Client: The target is a cyclophilin-like domain-containing protein: MKLTINGNEFQCTLENNDTAKALLDKLPLTITMNELNGNEKYYNFKERFPTKSQRMSKIYEGEIMLYQNNCLVLFYETFNSGYSYTKIGKISNTENLKAAVGSDDVTVTISK

The starting minibinder is: DNEPDWSNPEHRRFYREFRRAIRESGGMNYYEVFMRLTKGFSKAKRRDMFKVFDQVAREREAEEAAAQ

Predicted structure:
Amino acid sequence: MKLTINGNEFQCTLENNDTAKALLDKLPLTITMNELNGNEKYYNFKERFPTKSQRMSKIYEGEIMLYQNNCLVLFYETFNSGYSYTKIGKISNTENLKAAVGSDDVTVTISK
Amino acid sequence: DNEPDWSNPEHRRFYREFRRAIRESGGMNYYEVFMRLTKGFSKAKRRDMFKVFDQVAREREAEEAAAQ
């Protein structure tokens, strides 16, 4: 899976789970992801995904997760967390990710 | 750093408002409810209020587990 953000391409490895498979079935997507907290971008789908939520003690830059059953989240910072997510995948090389997503809402193209 | 400051009246007010909004939303995603309630807030203020969001999310998970 590939993310294209402001002309930058990011390769992603996916979890082998129903949530990641459901996302793959929706590709290609072009979505506007909303800025939150200076460490993540999110997008609310209208439809629900399968979930296997886990409480996370730490979040790593480049992780891609689902919050609740419809909120896709891309993390671009590493920080301690007490929140619960379903794992979807991770960007393999996060070099330049922070710069690519910027400090505001951002358009992300997701493709196979 | 993720904890609310319960001595702060803004945190106490937002806690009540957010719980009410979640209850009244009919199942909206908590991120969406939070963003609607914090529309017009500065980035710093929104980040501060997100501590209250996390507290409410944890409480709701516990309530749902208890209710089965």
């Amino acid at each position: 899976m590939k993310l294209t953000i402001n002309g930058n391409e990011f390769q992603c490895t996916l979890e082998n789970n129903d949530t990641a498979k459901a996302l793959l079935d929706k590709l290609p997507l072009t979505i506007t992801m909303n800025e939150l907290n200076g460490n993540e971008k999110y997008y609310n789908f209208k439809e629900r995904f399968p979930t296997k939520s886990q409480r996370m003690s730490k979040i790593y830059e480049g992780e891609i997760m689902l919050y609740q059953n419809n909120c896709l989240v891309l993390f671009y910072e590493t920080f301690n967390s007490g929140y619960s997510y379903t794992k979807i995948g991770k960007i393999s090389n996060t070099e330049n990710l922070k710069a690519a997503v910027g400090s505001d809402d951002v358009t992300v193209t997701i493709s196979k | 750093d993720n904890e609310p400051d319960w001595s702060n009246p803004e945190h106490r007010r937002f806690y009540r408002e957010f719980r009410r909004a979640i209850r009244e939303s009919g199942g909206m995603n908590y991120y969406e409810v939070f963003m609607r309630l914090t529309k017009g807030f500065s980035k710093a203020k929104r980040r501060d209020m997100f501590k209250v969001f996390d507290q409410v999310a944890r409480e709701r998970e516990a309530e749902e587990a208890a209710a089965q």

Consultant: Every structure and outcome here is a prediction, with no measured affinity behind it.

Client: What does Tyr31 to Phe do in the binder's second helix?

Consultant: Predicted affinity holds level. The ring loses its hydroxyl, and the binder has no reliable placement on the target either way.

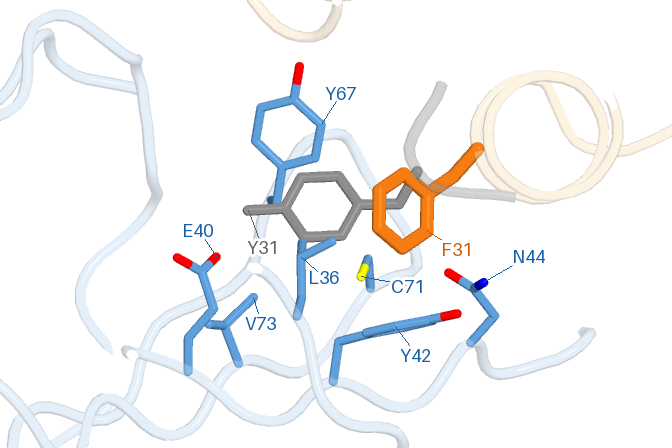
Tyr31 to Phe near Leu36, Glu40 and Tyr42, with the old side chain gray, the new one orange and target residues blue. Dashes in these pictures mark polar contacts in a single prediction; the discussion ignores those that don't recur across predictions.

Client: And Ala44 to Lys with Arg47 to Lys, in the third helix?

Consultant: The variant scores alongside the reference, still the starting design. The added positive charge leaves the pose unresolved.

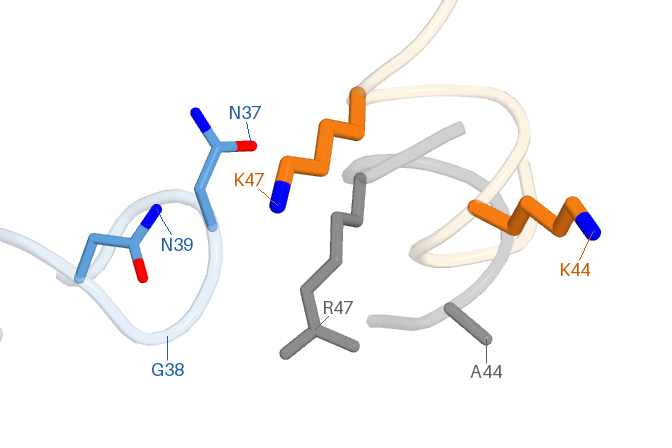
Ala44 to Lys and Arg47 to Lys, with target Asn37, Gly38 and Asn39.

Client: Arg58 to Lys, further along that helix?

Consultant: The modelled interaction is about the same. The charge is conserved, and no dependable pose emerges.

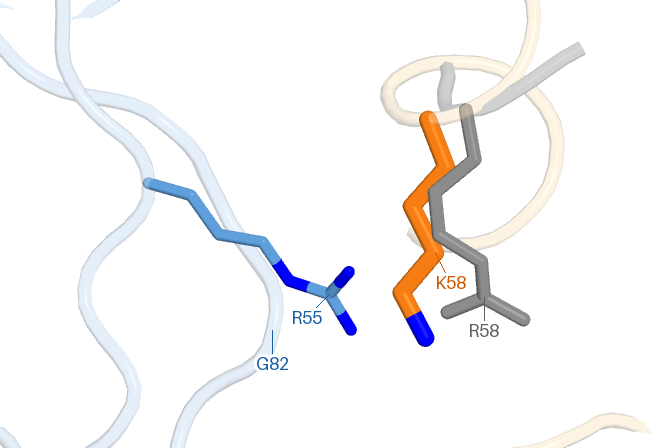
Arg58 to Lys, with target Arg55 and Gly82.

Client: What about Phe50 to Ser, also in the third helix?

Consultant: It is predicted to impair binding. A large hydrophobic ring gives way to a small polar group, but both poses are too uncertain to identify a lost contact.

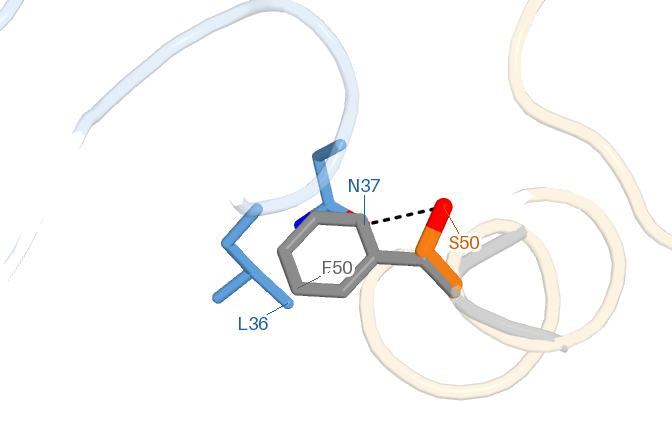
Phe50 to Ser near target Leu36 and Asn37, with the old binder superimposed on the new pose.

Client: Glu32 to Ser, in the second helix?

Consultant: Predicted affinity hardly moves. Removing this negative charge does not settle the binder's position.

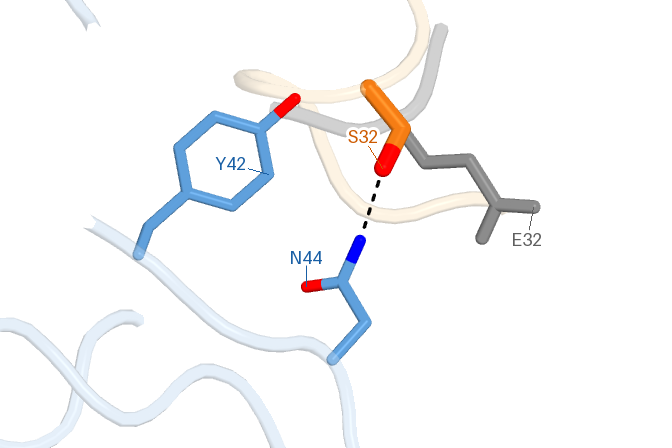
Glu32 to Ser, with target Tyr42 and Asn44.

Client: Arg47 to Glu together with Asp54 to Glu?

Consultant: The modelled interaction gets weaker. One mutation reverses a charge and the other lengthens an acid on the third helix; with no trustworthy pose, contacts cannot say which matters.

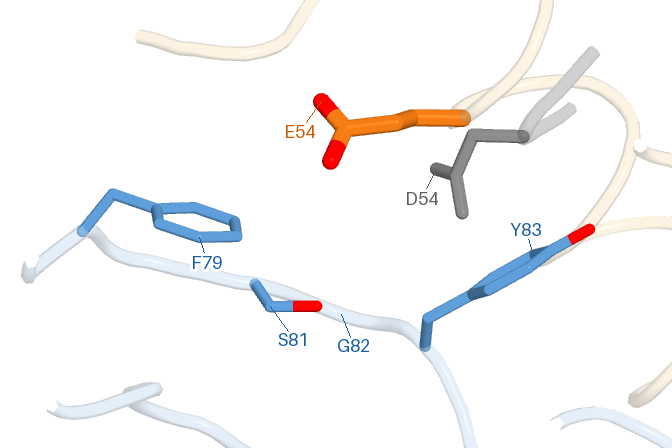
Asp54 to Glu, with target Phe79, Gly82 and Tyr83.

Client: How does Glu32 to Thr fare?

Consultant: It scores about level with the reference. The threonine finds no lasting contact with the target.

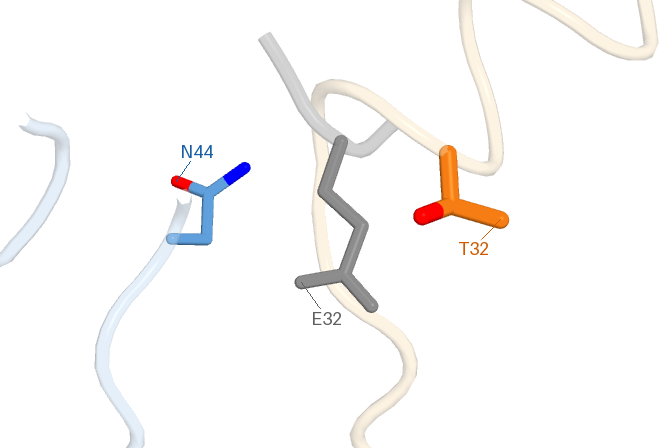
Glu32 to Thr, with target Asn44.

Client: Phe34 to Ile, on the same helix?

Consultant: Predicted binding is essentially unchanged. Aromatic or branched, this hydrophobic side chain leaves the placement uncertain.

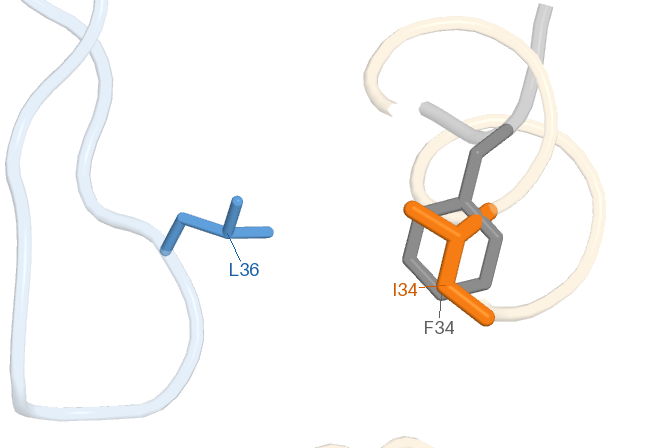
Phe34 to Ile, with target Leu36.

Client: Tyr31 to Arg?

Consultant: The modelled interface improves greatly, and this becomes the reference. The binder now has a defined pose, with Arg31 lying against the target's Leu36, Glu40, Tyr42, Tyr67, Cys71 and Val73. It forms a salt bridge with Glu40 and a hydrogen bond to target Tyr85. The site seems to suit a long hydrocarbon stem with a positive tip, a combination neither Tyr nor Phe offers.

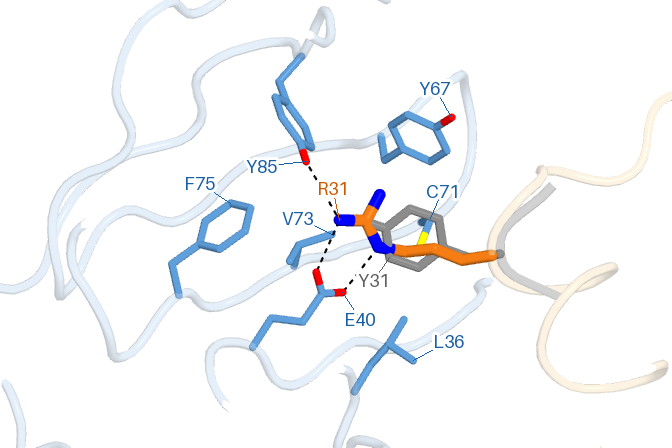
Tyr31 to Arg, with target Leu36, Glu40, Tyr67, Val73 and Tyr85.

Client: What does Phe50 to Ser do with Arg31 present?

Consultant: Predicted affinity falls sharply. Phe50 rests on the target's Leu36 and Asn37, and with serine the defined pose disappears. The ring probably supplies nonpolar surface that serine cannot.

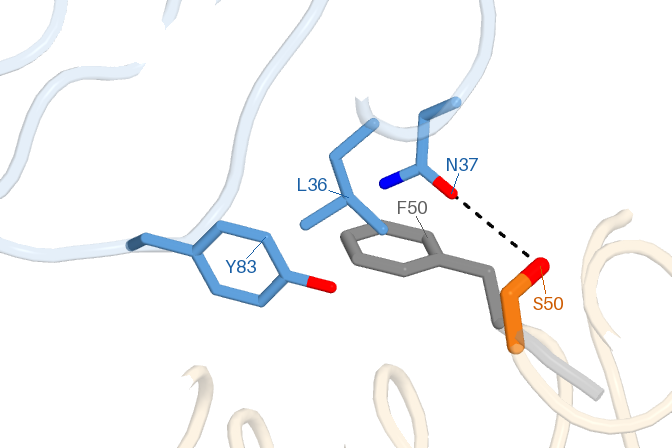
Phe50 to Ser, with target Leu36, Asn37 and Tyr83.

Client: Glu32 to Asn?

Consultant: That scores far below the reference. Glu32 leans on target Asn44, and the asparagine hydrogen-bonds to it instead, but the binder's Asn29 and Arg60 lose their packing against target Gln68. The new bond apparently cannot offset changes elsewhere.

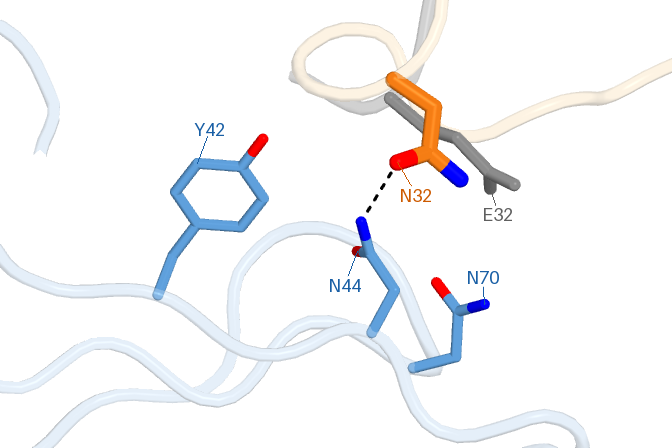
Glu32 to Asn, with target Tyr42, Asn44 and Asn70.

Client: Asp54 to Tyr?

Consultant: The modelled interface deteriorates badly. Asp54 both touches and hydrogen-bonds to target Tyr83; tyrosine keeps only the touch. The binder's Phe53 and Glu61 also stop packing against Tyr83, and Arg60 leaves target Gln68. The bulky ring may keep the helix from seating.

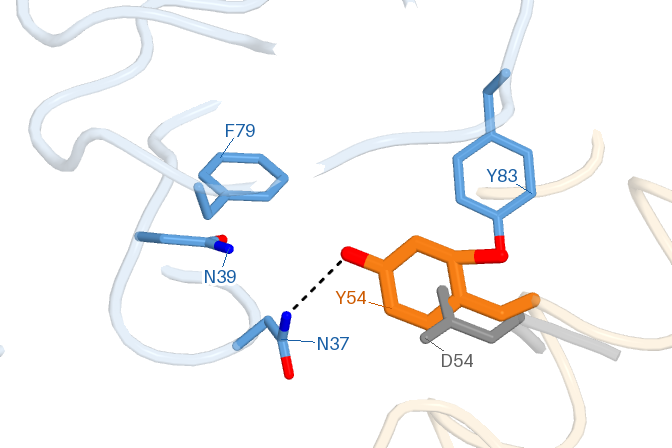
Asp54 to Tyr, with target Asn37, Phe79 and Tyr83.

Client: Asn8 to Asp with Met28 to Phe, both in loops?

Consultant: Predicted affinity rises, so both mutations enter the reference. Position 8 makes no lasting target contact before or after. Met28 only grazes target Gln68, whereas Phe28 lies against Gln68 and Asn69. The binder's Gly27 and Asn29 gain backbone hydrogen bonds to Gln68, though Asn29 stops packing there and Arg31 leaves target Cys71. This variant alone cannot assign the credit.

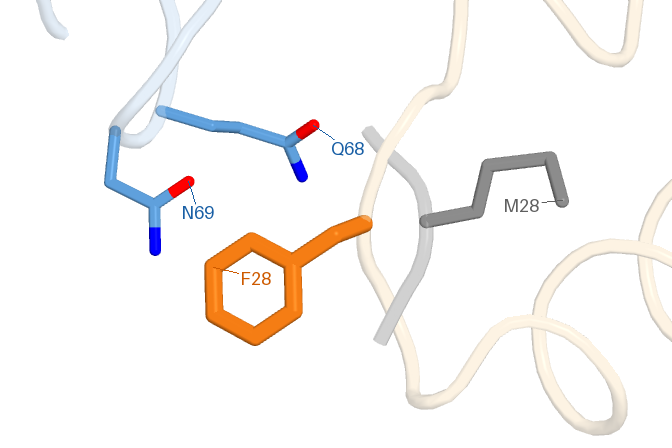
Met28 to Phe, with target Gln68 and Asn69.

Client: Arg47 to Lys by itself?

Consultant: The modelled interaction is about as strong, so Arg47 stays. Arginine rests against target Asn37, while lysine hydrogen-bonds to that residue's backbone. The binder's Tyr30 loses a backbone hydrogen bond to target Gln68, at no evident net cost.

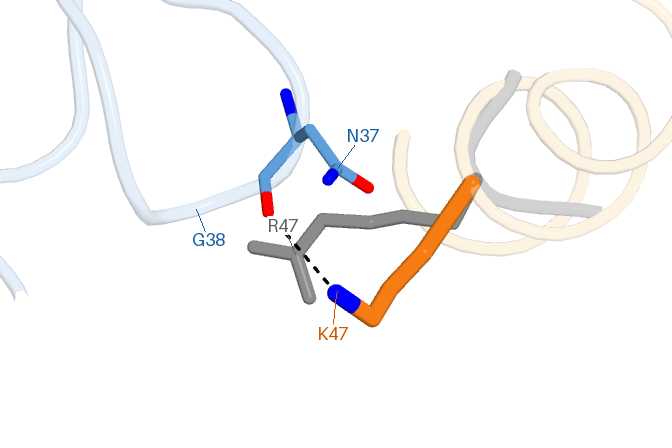
Arg47 to Lys, with target Asn37 and Gly38.

Client: And Phe28 to Met, keeping Asp8?

Consultant: The modelled interaction gets stronger, making this the reference. Met28 again just brushes target Gln68, which loses the backbone bonds from binder Gly27 and Asn29 and its contact with Arg60. In exchange, Asn29 packs against Gln68, and Arg31 against target Cys71 and Val73. Seating Arg31 may matter more than the ring's contacts. The earlier gain now points to Asp8, though its contacts offer no explanation.

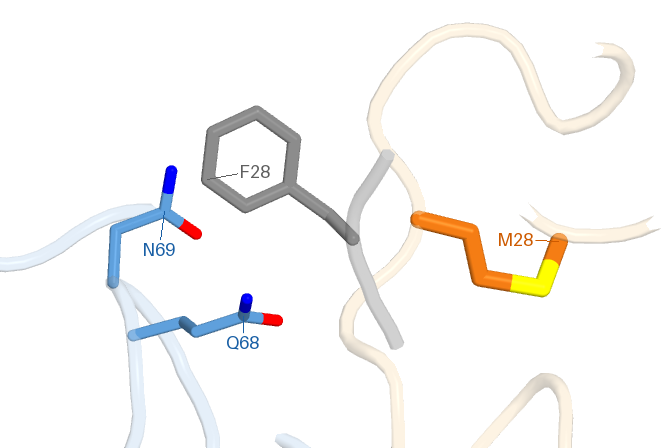
Phe28 to Met, with target Gln68 and Asn69.

Client: Glu32 to Leu with Phe34 to Leu?

Consultant: The pair is predicted to impair binding severely. In the reference, Glu32 skims target Asn44 and Phe34 sits against target Leu36; the variant has no reliable pose. Losing the charge, the ring or both could be responsible.

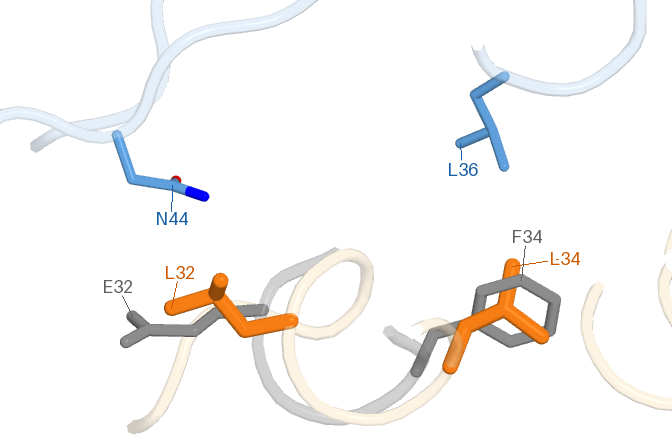
Glu32 to Leu and Phe34 to Leu, with target Leu36 and Asn44.

Client: Arg47 to Glu alone?

Consultant: Predicted affinity falls steeply. Arg47 lies against target Asn37 and hydrogen-bonds to its backbone, and with glutamate the pose becomes uncertain. Since lysine is tolerated, the position probably needs a positive hydrogen-bond donor.

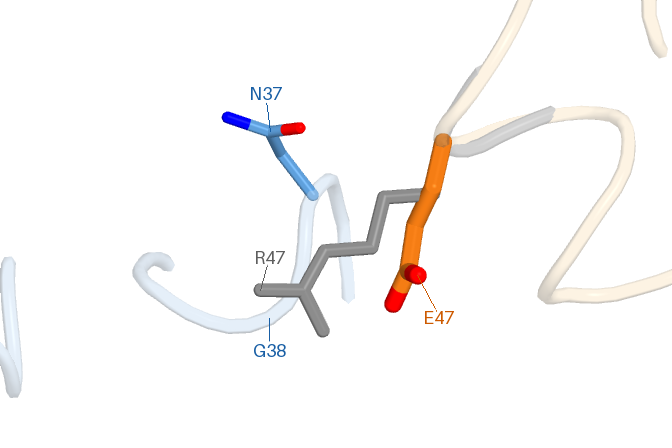
Arg47 to Glu near target Asn37 and Gly38, with the variant superimposed on the earlier design's pose.

Client: Asn29 to Asp with Arg31 to Met?

Consultant: The variant scores far below the reference. Position 29 keeps its hydrogen bond to target Asn44 but loses Asn70 and Gln68. Met31 reaches only target Leu36 and Tyr42, without the Glu40 salt bridge or Tyr85 hydrogen bond. The pose shifts: binder Tyr30 leaves target Tyr67 and Gln68, while binder Asn2 and Phe50 meet target Tyr83. Losing arginine is a plausible cause, but the mutations are not separated.

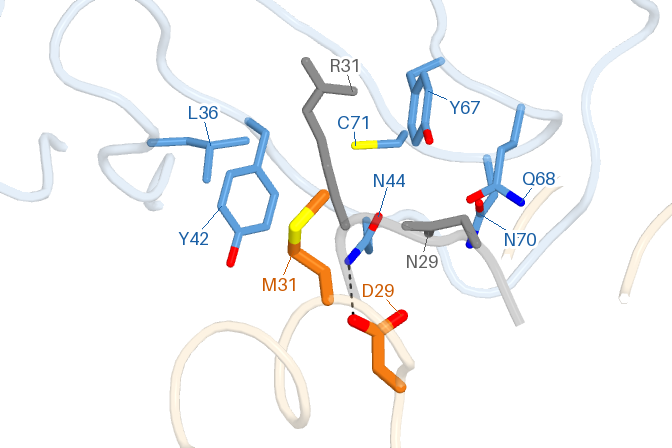
Asn29 to Asp and Arg31 to Met, with target Leu36, Tyr42, Asn44 and Asn70.

Client: Glu61 to Lys, in the third helix?

Consultant: The modelled interaction gets much weaker. Glu61 lies against the target's Tyr83 and Ser84, hydrogen-bonding to the serine's side chain and backbone. Lysine cannot accept such bonds, which may be why the defined pose is lost.

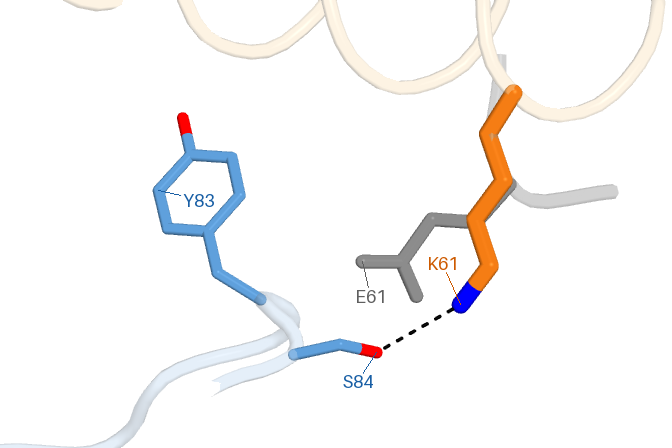
Glu61 to Lys, with target Tyr83 and Ser84.

Client: Which design comes out best overall?

Consultant: The one carrying Asn8 to Asp and Tyr31 to Arg, which scores far above the start and has a confidently modelled interface: DNEPDWSDPEHRRFYREFRRAIRESGGMNYREVFMRLTKGFSKAKRRDMFKVFDQVAREREAEEAAAQ

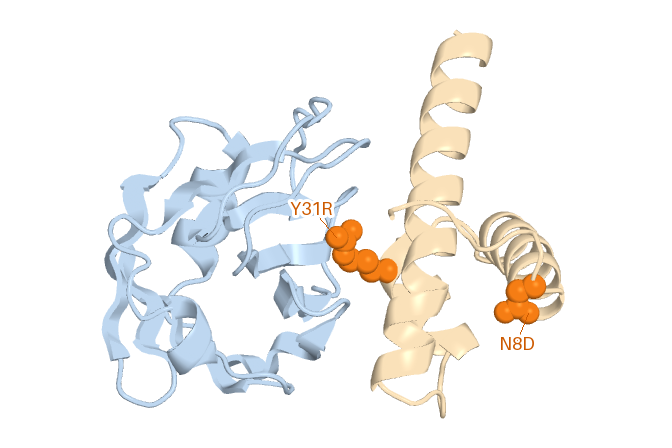
The final complex, with the target pale blue, the binder pale orange and side chains that differ from the start as orange spheres.

Client: So what does this target want from a binder?

Consultant: Above all, the predictions favor arginine at binder position 31, its stem among the target's nonpolar strand residues and its tip paired with Glu40. Nearby, binder Asn29 hydrogen-bonds to target Asn44 and Asn70, Tyr30 meets Tyr67 and Gln68, and Phe34 covers Leu36.

On the third helix, they favor a large hydrophobic residue at 50 against target Leu36 and Asn37, Arg or Lys at 47 by Asn37, and hydrogen-bond acceptors at 54 and 61 for target Tyr83 and Ser84. Binder Lys43 also forms a salt bridge with target Asp104, though no variant tests it.

Elsewhere in the binder, they prefer Asp at 8, Met over Phe at 28 and Glu over Asn at 32. They argue against reversing the charge at 47 or 61, shrinking Phe50 to serine, or putting a bulky ring at 54. An added local contact can cost more than it gains if the rest of the modelled interface loosens.